# Shaping a minibinder against a methyltransferase

The target is a methyltransferase, or possibly one domain of it. Its binding site combines a beta strand with a nearby helix and loops.

Target sequence: MSNLSLFSPVKNIKIFNDDCIMVMKNLRKQSKFVNHIITDPPYVISQENNFHTLNNPRKGLDFGDWDWNFDLTAWLDLAYPLLNKDGSMIIFCSYRFISHITQKIESLGGVVKDVMIWQKANPMPRNINRRYVQDMEFMIWAVKSKNSKWVFNKPNNKPYQRGFFQTPTLLGKERTLHPTQKPIALMQEVIQIHSNEHDTIFDPFMGTGSTGVACLNLNRQFIGCEKELQWFNIAEQRLM

Starting 76-residue minibinder: DDYFEADIKYFPGDSVIEMTKDVLDLDDLMDYLRALFSGAKSLRNTAVELKDGAIYYYFKIDGNELEAKLTKRRRN

Co-folded model of the target and the binder:
Amino acid sequence: MSNLSLFSPVKNIKIFNDDCIMVMKNLRKQSKFVNHIITDPPYVISQENNFHTLNNPRKGLDFGDWDWNFDLTAWLDLAYPLLNKDGSMIIFCSYRFISHITQKIESLGGVVKDVMIWQKANPMPRNINRRYVQDMEFMIWAVKSKNSKWVFNKPNNKPYQRGFFQTPTLLGKERTLHPTQKPIALMQEVIQIHSNEHDTIFDPFMGTGSTGVACLNLNRQFIGCEKELQWFNIAEQRLM
Amino acid sequence: DDYFEADIKYFPGDSVIEMTKDVLDLDDLMDYLRALFSGAKSLRNTAVELKDGAIYYYFKIDGNELEAKLTKRRRN
């Protein structure tokens, strides 16, 4: 009996402390593809758009950064070509960005298959007498093209899988200081359904690496990017 | 108890300089590299990779690349 094939599966994890734009350009130069893209991009464009109301563009002195923050979907121009022909994209967003992101994916030739919901177990109620509690985040699921033979691993213990996920809140040791960290349990459910063992999952906005930890736990390969050194260091500690 | 054998490749220009160093962890590796490159103005960990049971740390030192392959070892 060969011990090496039974001892442990080979795991490949690679994380970059760099801008995802630069990482994706280098991956394309190397003719690399990824099986799936699962990510939670930042959505702070409304803060950058408020600079328009000042009518004084010289106040910031850096219109380059303002332009980058203005188009939250520009990263897709580089990410979509990296996706394998049968690959899925899972992109977290609030309801405000669903239309913009889905239209961008479609303009690149992708096919949006669904928008799934993650309901938070412990939402933060605000303005409870005038508004609904905001307890939901959304995941856009898309595939490379209409000819894609995408992976969908329906859990064997269910007659069907609803596009609705409900997971425990972040607890104790799992929690980091990152403001938008996603639970590992949620990422594992999504990754298990949409990928096979040894598939390579790319997260260009990995934060503290919850997607990567889920990949490690499920024997998926992982590539991640995080520009901010403090979050990269936490991801390294969690993954290595 | 456990430690890592670090196989280090440094690429100044077109050359390759190779060395080996036993280290306890990343912090110990960083201490070694900061001492070894004490004259450097920039030393940055740019990527980390887990591949084939080893951990690869990638650095840029004043524009030159360095790769450290850490293989886990047990004390005799």
């Amino acid at each position: 009996m060969s011990n090496l094939s039974l001892f442990s599966p080979v795991k490949n994890i690679k994380i970059f402390n760099d801008d995802c734009i630069m990482v994706m350009k280098n991956l394309r130069k190397q003719s690399k593809f990824v099986n799936h893209i699962i990510t939670d991009p930042p959505y702070v464009i409304s803060q950058e758009n408020n600079f328009h109301t000042l009518n004084n563009p010289r106040k910031g002195l850096d219109f380059g950064d303002w332009d980058w923050n203005f188009d939250l979907t520009a990263w897709l121009d580089l990410a979509y070509p990296l996706l394998n022909k049968d690959g899925s994209m899972i992109i977290f967003c609030s309801y405000r960005f669903i239309s913009h992101i889905t239209q961008k994916i479609e303009s690149l030739g992708g096919v949006v298959k669904d928008v799934m919901i993650w309901q938070k177990a412990n939402p933060m109620p605000r303005n409870i007498n005038r508004r609904y509690v905001q307890d939901m985040e959304f995941m856009i699921w898309a595939v490379k093209s209409k000819n894609s033979k995408w992976v969908f691993n329906k859990p064997n213990n269910k007659p069907y899988q609803r596009g609705f996920f409900q997971t425990p809140t972040l607890l104790g040791k799992e929690r980091t200081l990152h403001p938008t960290q996603k639970p590992i349990a949620l990422m594992q459910e999504v990754i298990q359904i949409h990928s096979n063992e040894h598939d390579t999952i790319f997260d260009p906005f990995m934060g503290t690496g919850s997607t990567g930890v889920a990949c490690l736990n499920l024997n998926r390969q992982f590539i991640g990017c995080e520009k901010e050194l403090q979050w990269f260091n936490i991801a390294e500690q969690r993954l290595m | 108890d456990d430690y890592f054998e670090a196989d280090i490749k440094y690429f100044p220009g077109d050359s390759v300089i190779e060395m080996t160093k036993d280290v306890l962890d990343l912090d110990d590796l960083m201490d070694y590299l900061r001492a070894l490159f004490s004259g450097a103005k920039s030393l940055r960990n740019t990527a980390v990779e887990l591949k084939d049971g080893a951990i690869y740390y990638y650095f840029k030192i004043d524009g030159n690349e360095l790769e450290a392959k850490l293989t886990k070892r047990r004390r005799n």

The binder's third strand pairs with the target's strand: binder Thr46, Val48 and Leu50 form backbone hydrogen bonds with target Asn17, Ile15 and Ile13, respectively. Target Phe232, Glu236 and Met240 lie alongside.

All structures and outcomes here come from a prediction model, and real binding may differ. Each step modifies the baseline, the best design so far, and its substitutions are carried forward only where stated.

## Step 1

Q: Binder Glu49, on the third strand, lies against target Lys14 and forms a salt bridge with it. What does Glu49Tyr do?

A: Predicted affinity is far lower, and the binder cannot be placed reliably. Tyrosine is uncharged, so losing the salt bridge is a likely cause.

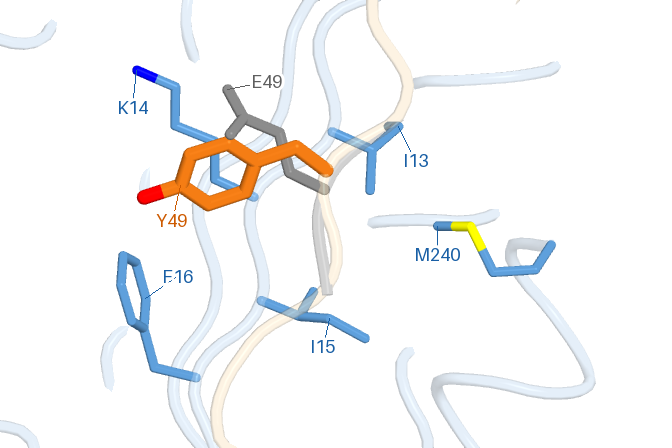
Glu49Tyr near target Lys14 and Phe16, with the old side chain gray, the new one orange and target residues blue. Dashes in these pictures mark polar contacts in a single prediction; the description keeps to bonds found in a majority of the models.

## Step 2

Q: Glu49Lys + Lys51Arg changes the partner of target Lys14 and a third-strand residue that grazes target Asn12. What follows?

A: The pair is predicted to diminish binding greatly, leaving no dependable model of the complex. Charge reversal at binder position 49 seems a likelier cause than the conservative arginine.

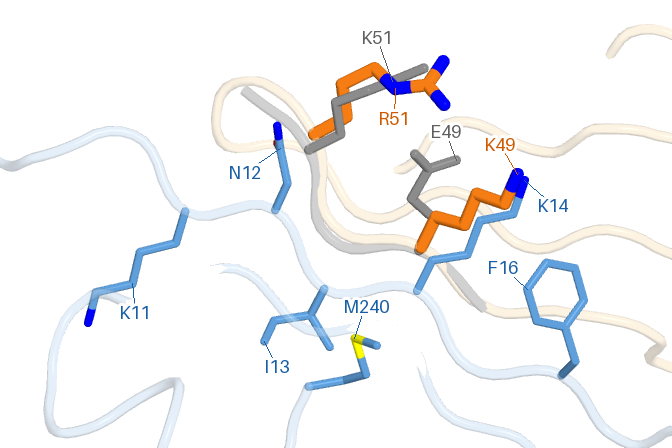
Glu49Lys + Lys51Arg overlaid on the baseline's pose, near target Asn12 and Lys14.

## Step 3

Q: What about Glu49Lys alone, opposite target Lys14?

A: Predicted affinity is again far lower, with the binder's placement uncertain. This substitution is enough by itself, plausibly because it turns attraction into repulsion.

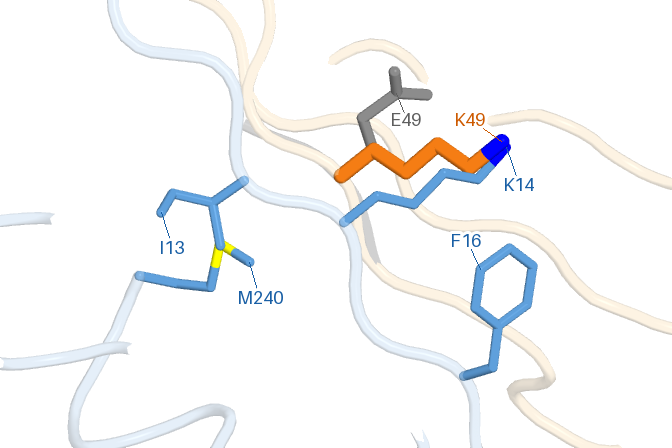
Glu49Lys overlaid on the baseline's pose, beside target Lys14.

## Step 4

Q: Binder Val48 nestles against target Ile15, Glu236 and Met240. How does Val48Gln fare?

A: It is predicted to diminish binding sharply, and no trustworthy arrangement emerges. A longer, polar side chain probably suits this largely hydrophobic patch poorly.

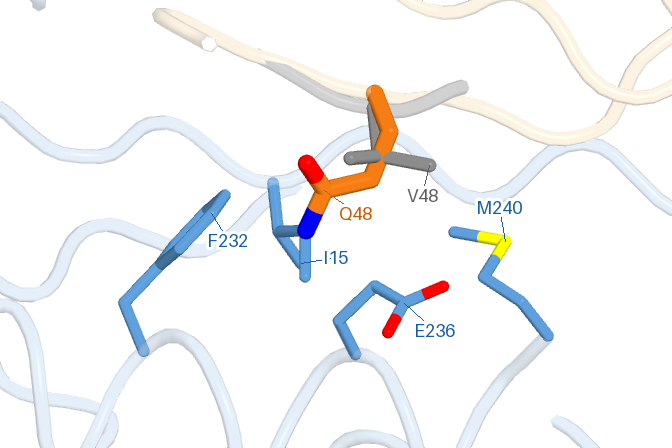
Val48Gln overlaid on the baseline's pose, among target Ile15, Glu236 and Met240.

## Step 5

Q: Binder Leu50 pairs with target Ile13 and rests on target Met240. What does Leu50Val change?

A: Predicted affinity is lower. Valine keeps both contacts and adds one with target Lys11, so the contacts do not explain the drop. Its smaller side chain may fill the space less well.

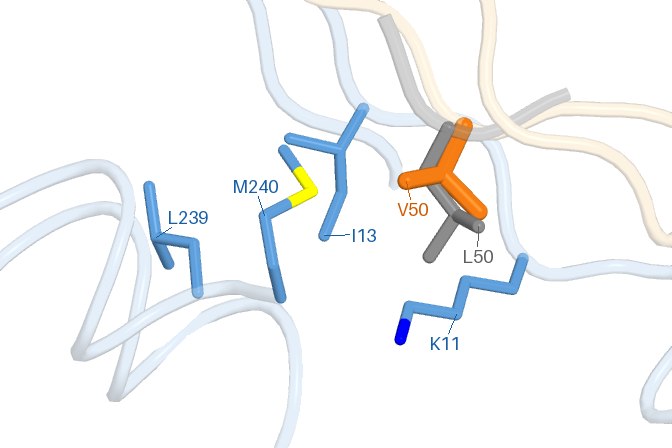
Leu50Val with target Lys11, Ile13 and Met240.

## Step 6

Q: What happens when Glu49Val replaces the salt-bridge partner of target Lys14?

A: Predicted affinity falls steeply, and the model cannot settle on a complex. Valine favors strands, but that apparently cannot make up for the missing charge and reach.

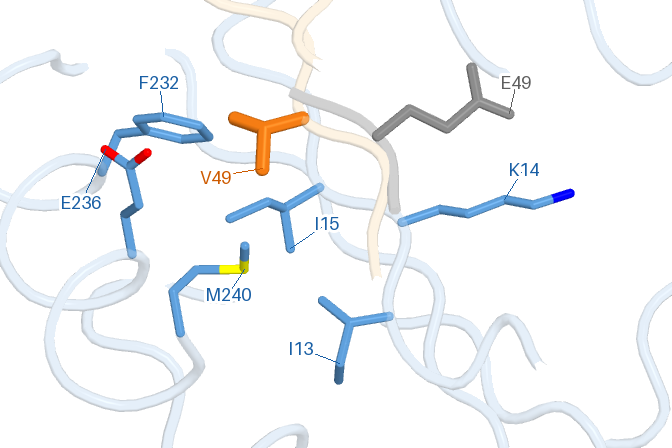
Glu49Val near target Ile13, Lys14 and Ile15.

## Step 7

Q: Binder Glu49 pairs with target Lys14, while binder Asp52, in a loop, brushes target Val10 and Asn12. What does Glu49Trp + Asp52Asn bring?

A: Much lower predicted affinity, without a reliable placement. The earlier substitutions at position 49 point to the lost glutamate, although this step does not separate the two changes.

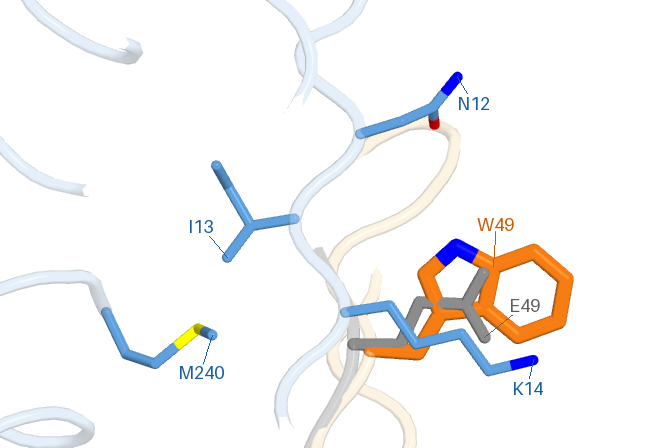
Glu49Trp near target Asn12 and Lys14.

## Step 8

Q: Binder Asp2, on the first strand, has no steady target contact, and third-strand Asn45 skims target Asn17 and Phe232. How does Asp2Glu + Asn45Gln fare?

A: The pair is predicted to boost binding and joins the baseline. Gln45 lies against target Phe232 and hydrogen-bonds to target Glu236, while Glu2 makes no steady contact. Glutamine's extra reach is a plausible reason, though it is not tested alone.

Elsewhere, binder Tyr58 now touches target Lys14, binder Leu50 loses its packing with target Met240, and binder Tyr57 loses a hydrogen bond to target Glu236.

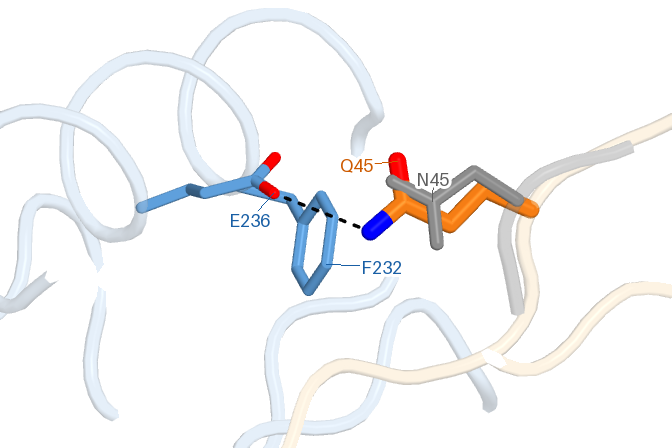
Asn45Gln with target Phe232 and Glu236.

## Step 9

Q: Leu26, in the binder's first helix, only just reaches target Glu236. What does Leu26Lys do?

A: Predicted affinity is higher, making this the new baseline. Lys26 forms a salt bridge with target Glu236, and binder Leu50 regains target Met240. A long, positive side chain probably complements the acidic neighbor better than leucine does.

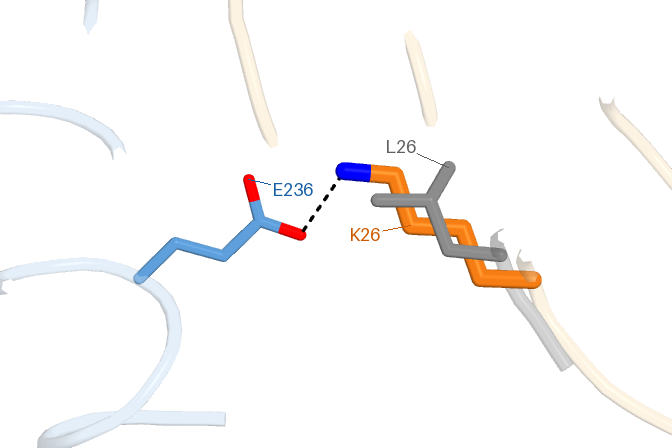
Leu26Lys with target Glu236.

## Step 10

Q: Binder Arg44 hydrogen-bonds to the backbone of target Asn17, and binder Ala47 sits on target Phe16. Binder Val48 meets the patch around target Ile15, and binder Glu49 meets target Lys14. What comes of Arg44Ser + Ala47Trp + Val48Trp + Glu49Asp, all on the third strand?

A: Predicted affinity is far lower, and the arrangement is uncertain. Two tryptophans may crowd the paired strands, but no single substitution can be blamed.

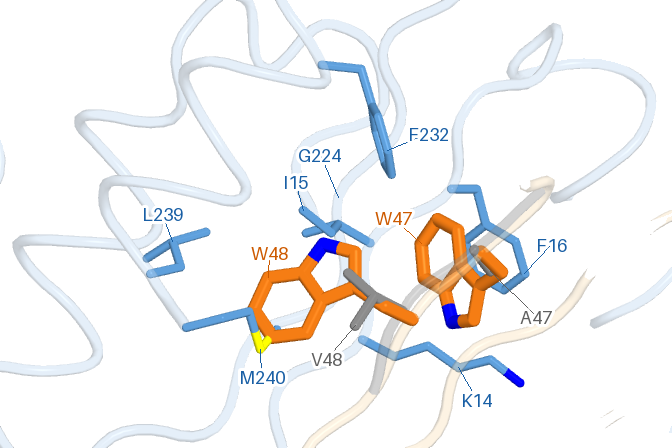
Ala47Trp + Val48Trp overlaid on the baseline's pose, near target Ile15, Phe16 and Phe232.

## Step 11

Q: Glu49Tyr + Tyr57Pro replaces the partner of target Lys14 and a fourth-strand residue lightly touching target Glu236. What is the result?

A: Together they are predicted to diminish binding severely, with no reliable complex. Glu49Tyr had that effect alone in an earlier baseline, and proline, lacking a backbone amide hydrogen, may also disturb the binder's sheet.

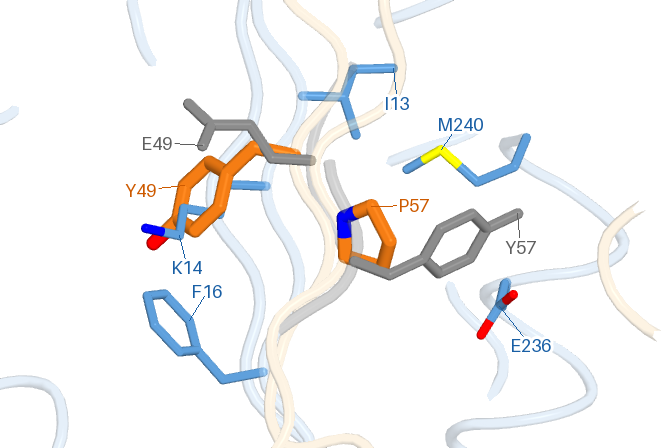
Glu49Tyr + Tyr57Pro overlaid on the baseline's pose, near target Lys14 and Glu236.

## Step 12

Q: Binder Ala47, Val48 and Leu50 lie against target Phe16, Ile15 and Met240, and binder Tyr57 grazes target Glu236. How does Ala47Leu + Val48Ile + Leu50Thr + Tyr57Leu fare?

A: Predicted affinity is far lower, although the strands stay paired. Leu47 spreads over target Lys14, Ile15 and Phe16, Ile48 keeps valine's contacts, and Thr50 adds a hydrogen bond to the backbone of target Ile13. Binder Tyr58 loses target Lys14. These contacts do not readily explain so large a drop.

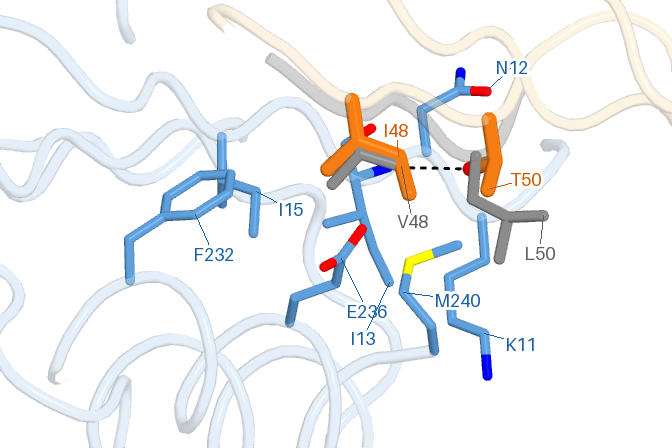
Val48Ile + Leu50Thr with target Ile13, Ile15 and Met240.

## Step 13

Q: Binder Lys26 bridges to target Glu236, and binder Arg44 bonds to target Asn17. Binder Lys51 brushes target Lys11 and Asn12, as binder Tyr57 does target Glu236. What does Lys26Arg + Arg44Tyr + Lys51Val + Tyr57His do?

A: The set is predicted to diminish binding greatly, leaving the binder's position unresolved. Removing Arg44 may contribute, but the effects cannot be separated.

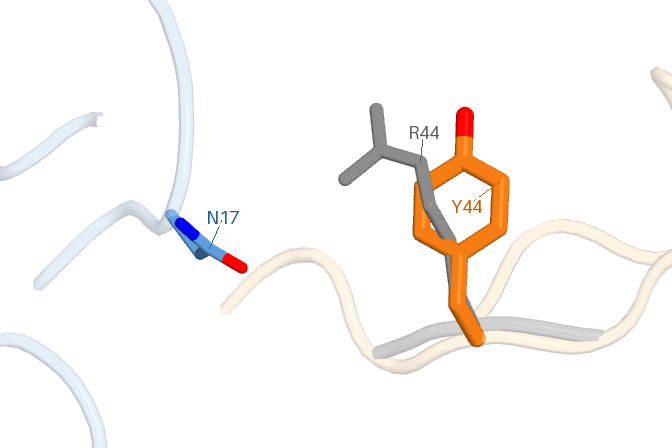
Arg44Tyr overlaid on the baseline's pose, beside target Asn17.

## Step 14

Q: Binder Arg44 donates a hydrogen bond to the backbone of target Asn17. What follows from Arg44Glu?

A: Predicted affinity is lower. Glu44 makes no steady target contact, probably because a carboxylate cannot donate that bond.

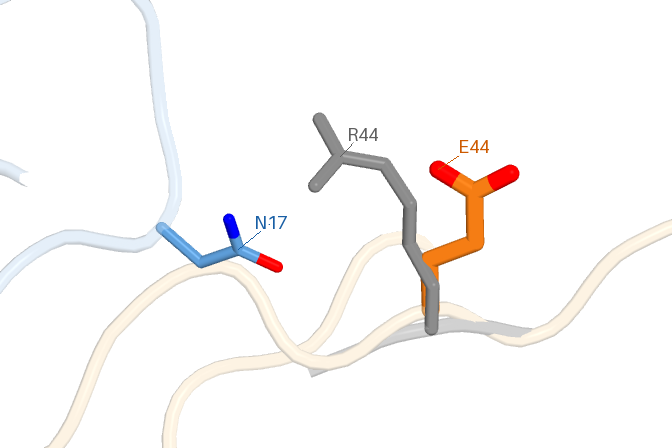
Arg44Glu with target Asn17.

## Step 15

Q: Asp28Glu + Asp31Ser + Ala35Ser + Leu43Phe alters three residues in the binder's first helix and one in its third strand, none steadily touching the target. What happens?

A: The set is predicted to boost binding and enters the baseline. The new residues make no steady target contact either, so contacts offer no explanation. An effect on the binder's own fold is possible.

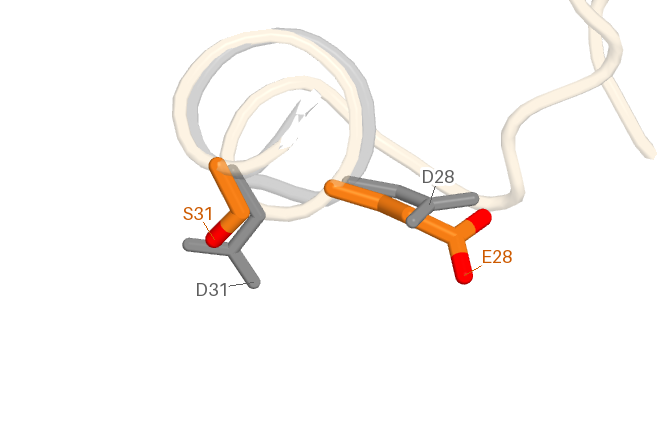
Asp28Glu + Asp31Ser, with no target residue near enough to draw.

## Step 16

Q: Binder Gln45 engages target Phe232 and Glu236, and binder Glu49 pairs with target Lys14. What does Gln45Asn + Glu49Asp, shortening each by one carbon, do?

A: Predicted affinity is much lower. Asn45 only skims its neighbors, and binder Tyr58 loses target Lys14, though Asp49 keeps the salt bridge and binder Val48 gains target Phe232. Length appears to matter at one or both substituted positions.

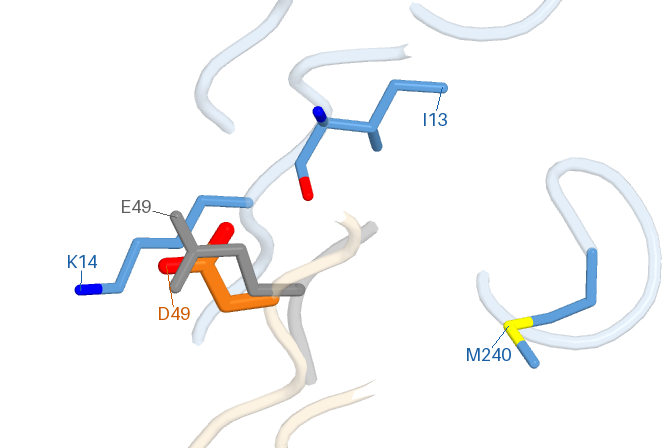
Glu49Asp with target Ile13 and Lys14.

## Step 17

Q: Binder Leu50 contacts target Ile13 and Met240. How does Leu50Ile compare?

A: Predicted affinity is about the same, and the baseline keeps leucine. Ile50 holds both contacts and adds target Lys11, as valine did, suggesting that size matters more here than branching.

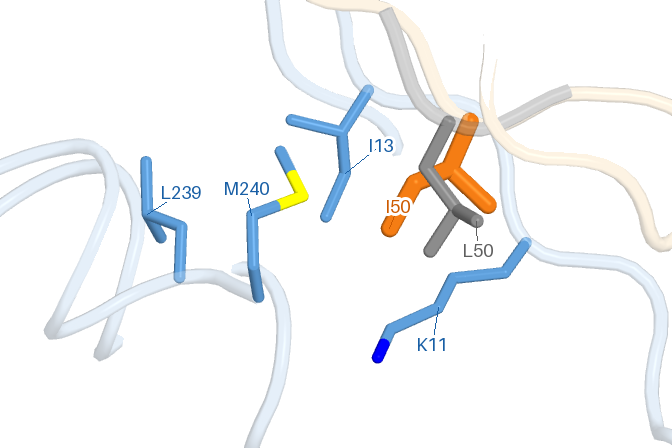
Leu50Ile with target Lys11, Ile13 and Met240.

## Step 18

Q: The binder's loop residue Asp52 lightly touches target Val10 and Asn12. What does Asp52Asn do alone?

A: Predicted affinity is essentially unchanged, so the baseline stands. Asn52 makes the same faint contacts, which supports Glu49Trp as the cause of the drop in step 7.

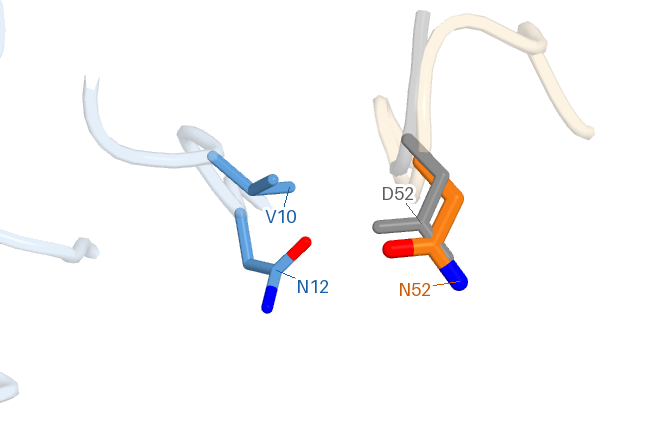
Asp52Asn with target Val10 and Asn12.

## What this target wants

The best design is the baseline from step 15, whose predicted affinity is far higher than the starting design's and whose interface is confidently modelled. It carries Asp2Glu + Leu26Lys + Asp28Glu + Asp31Ser + Ala35Ser + Leu43Phe + Asn45Gln.

Final sequence: DEYFEADIKYFPGDSVIEMTKDVLDKDELMSYLRSLFSGAKSFRQTAVELKDGAIYYYFKIDGNELEAKLTKRRRN

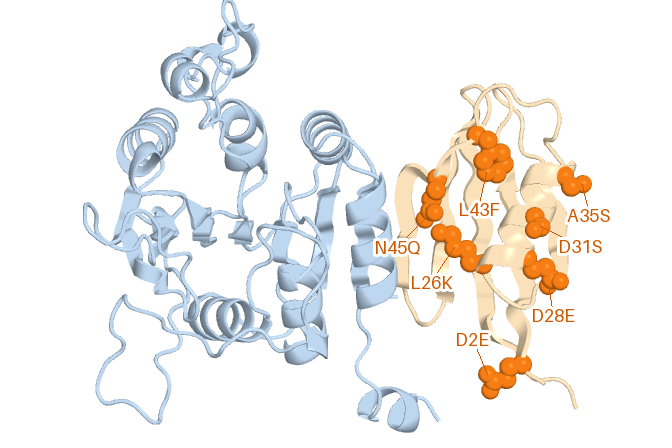
The final complex, with the target pale blue, the binder pale orange and side chains that differ from the start as orange spheres.

The predictions favor a binder strand paired to the target's through the backbone at positions 46, 48 and 50. They favor compact, hydrophobic valine at 48 against target Ile15 and Met240, and leucine or isoleucine at 50. Binder Ala47 on target Phe16 and binder Tyr58 on target Lys14 complete the packing, though neither is tested alone.

Around this core, the predictions favor long polar side chains: glutamate at 49 for target Lys14, arginine at 44 for the backbone of target Asn17, glutamine at 45 for target Phe232 and Glu236, and lysine at 26 for target Glu236. They argue against replacing binder Glu49, putting glutamine at 48, shrinking 50, making 44 acidic, or shortening 45 and 49 together.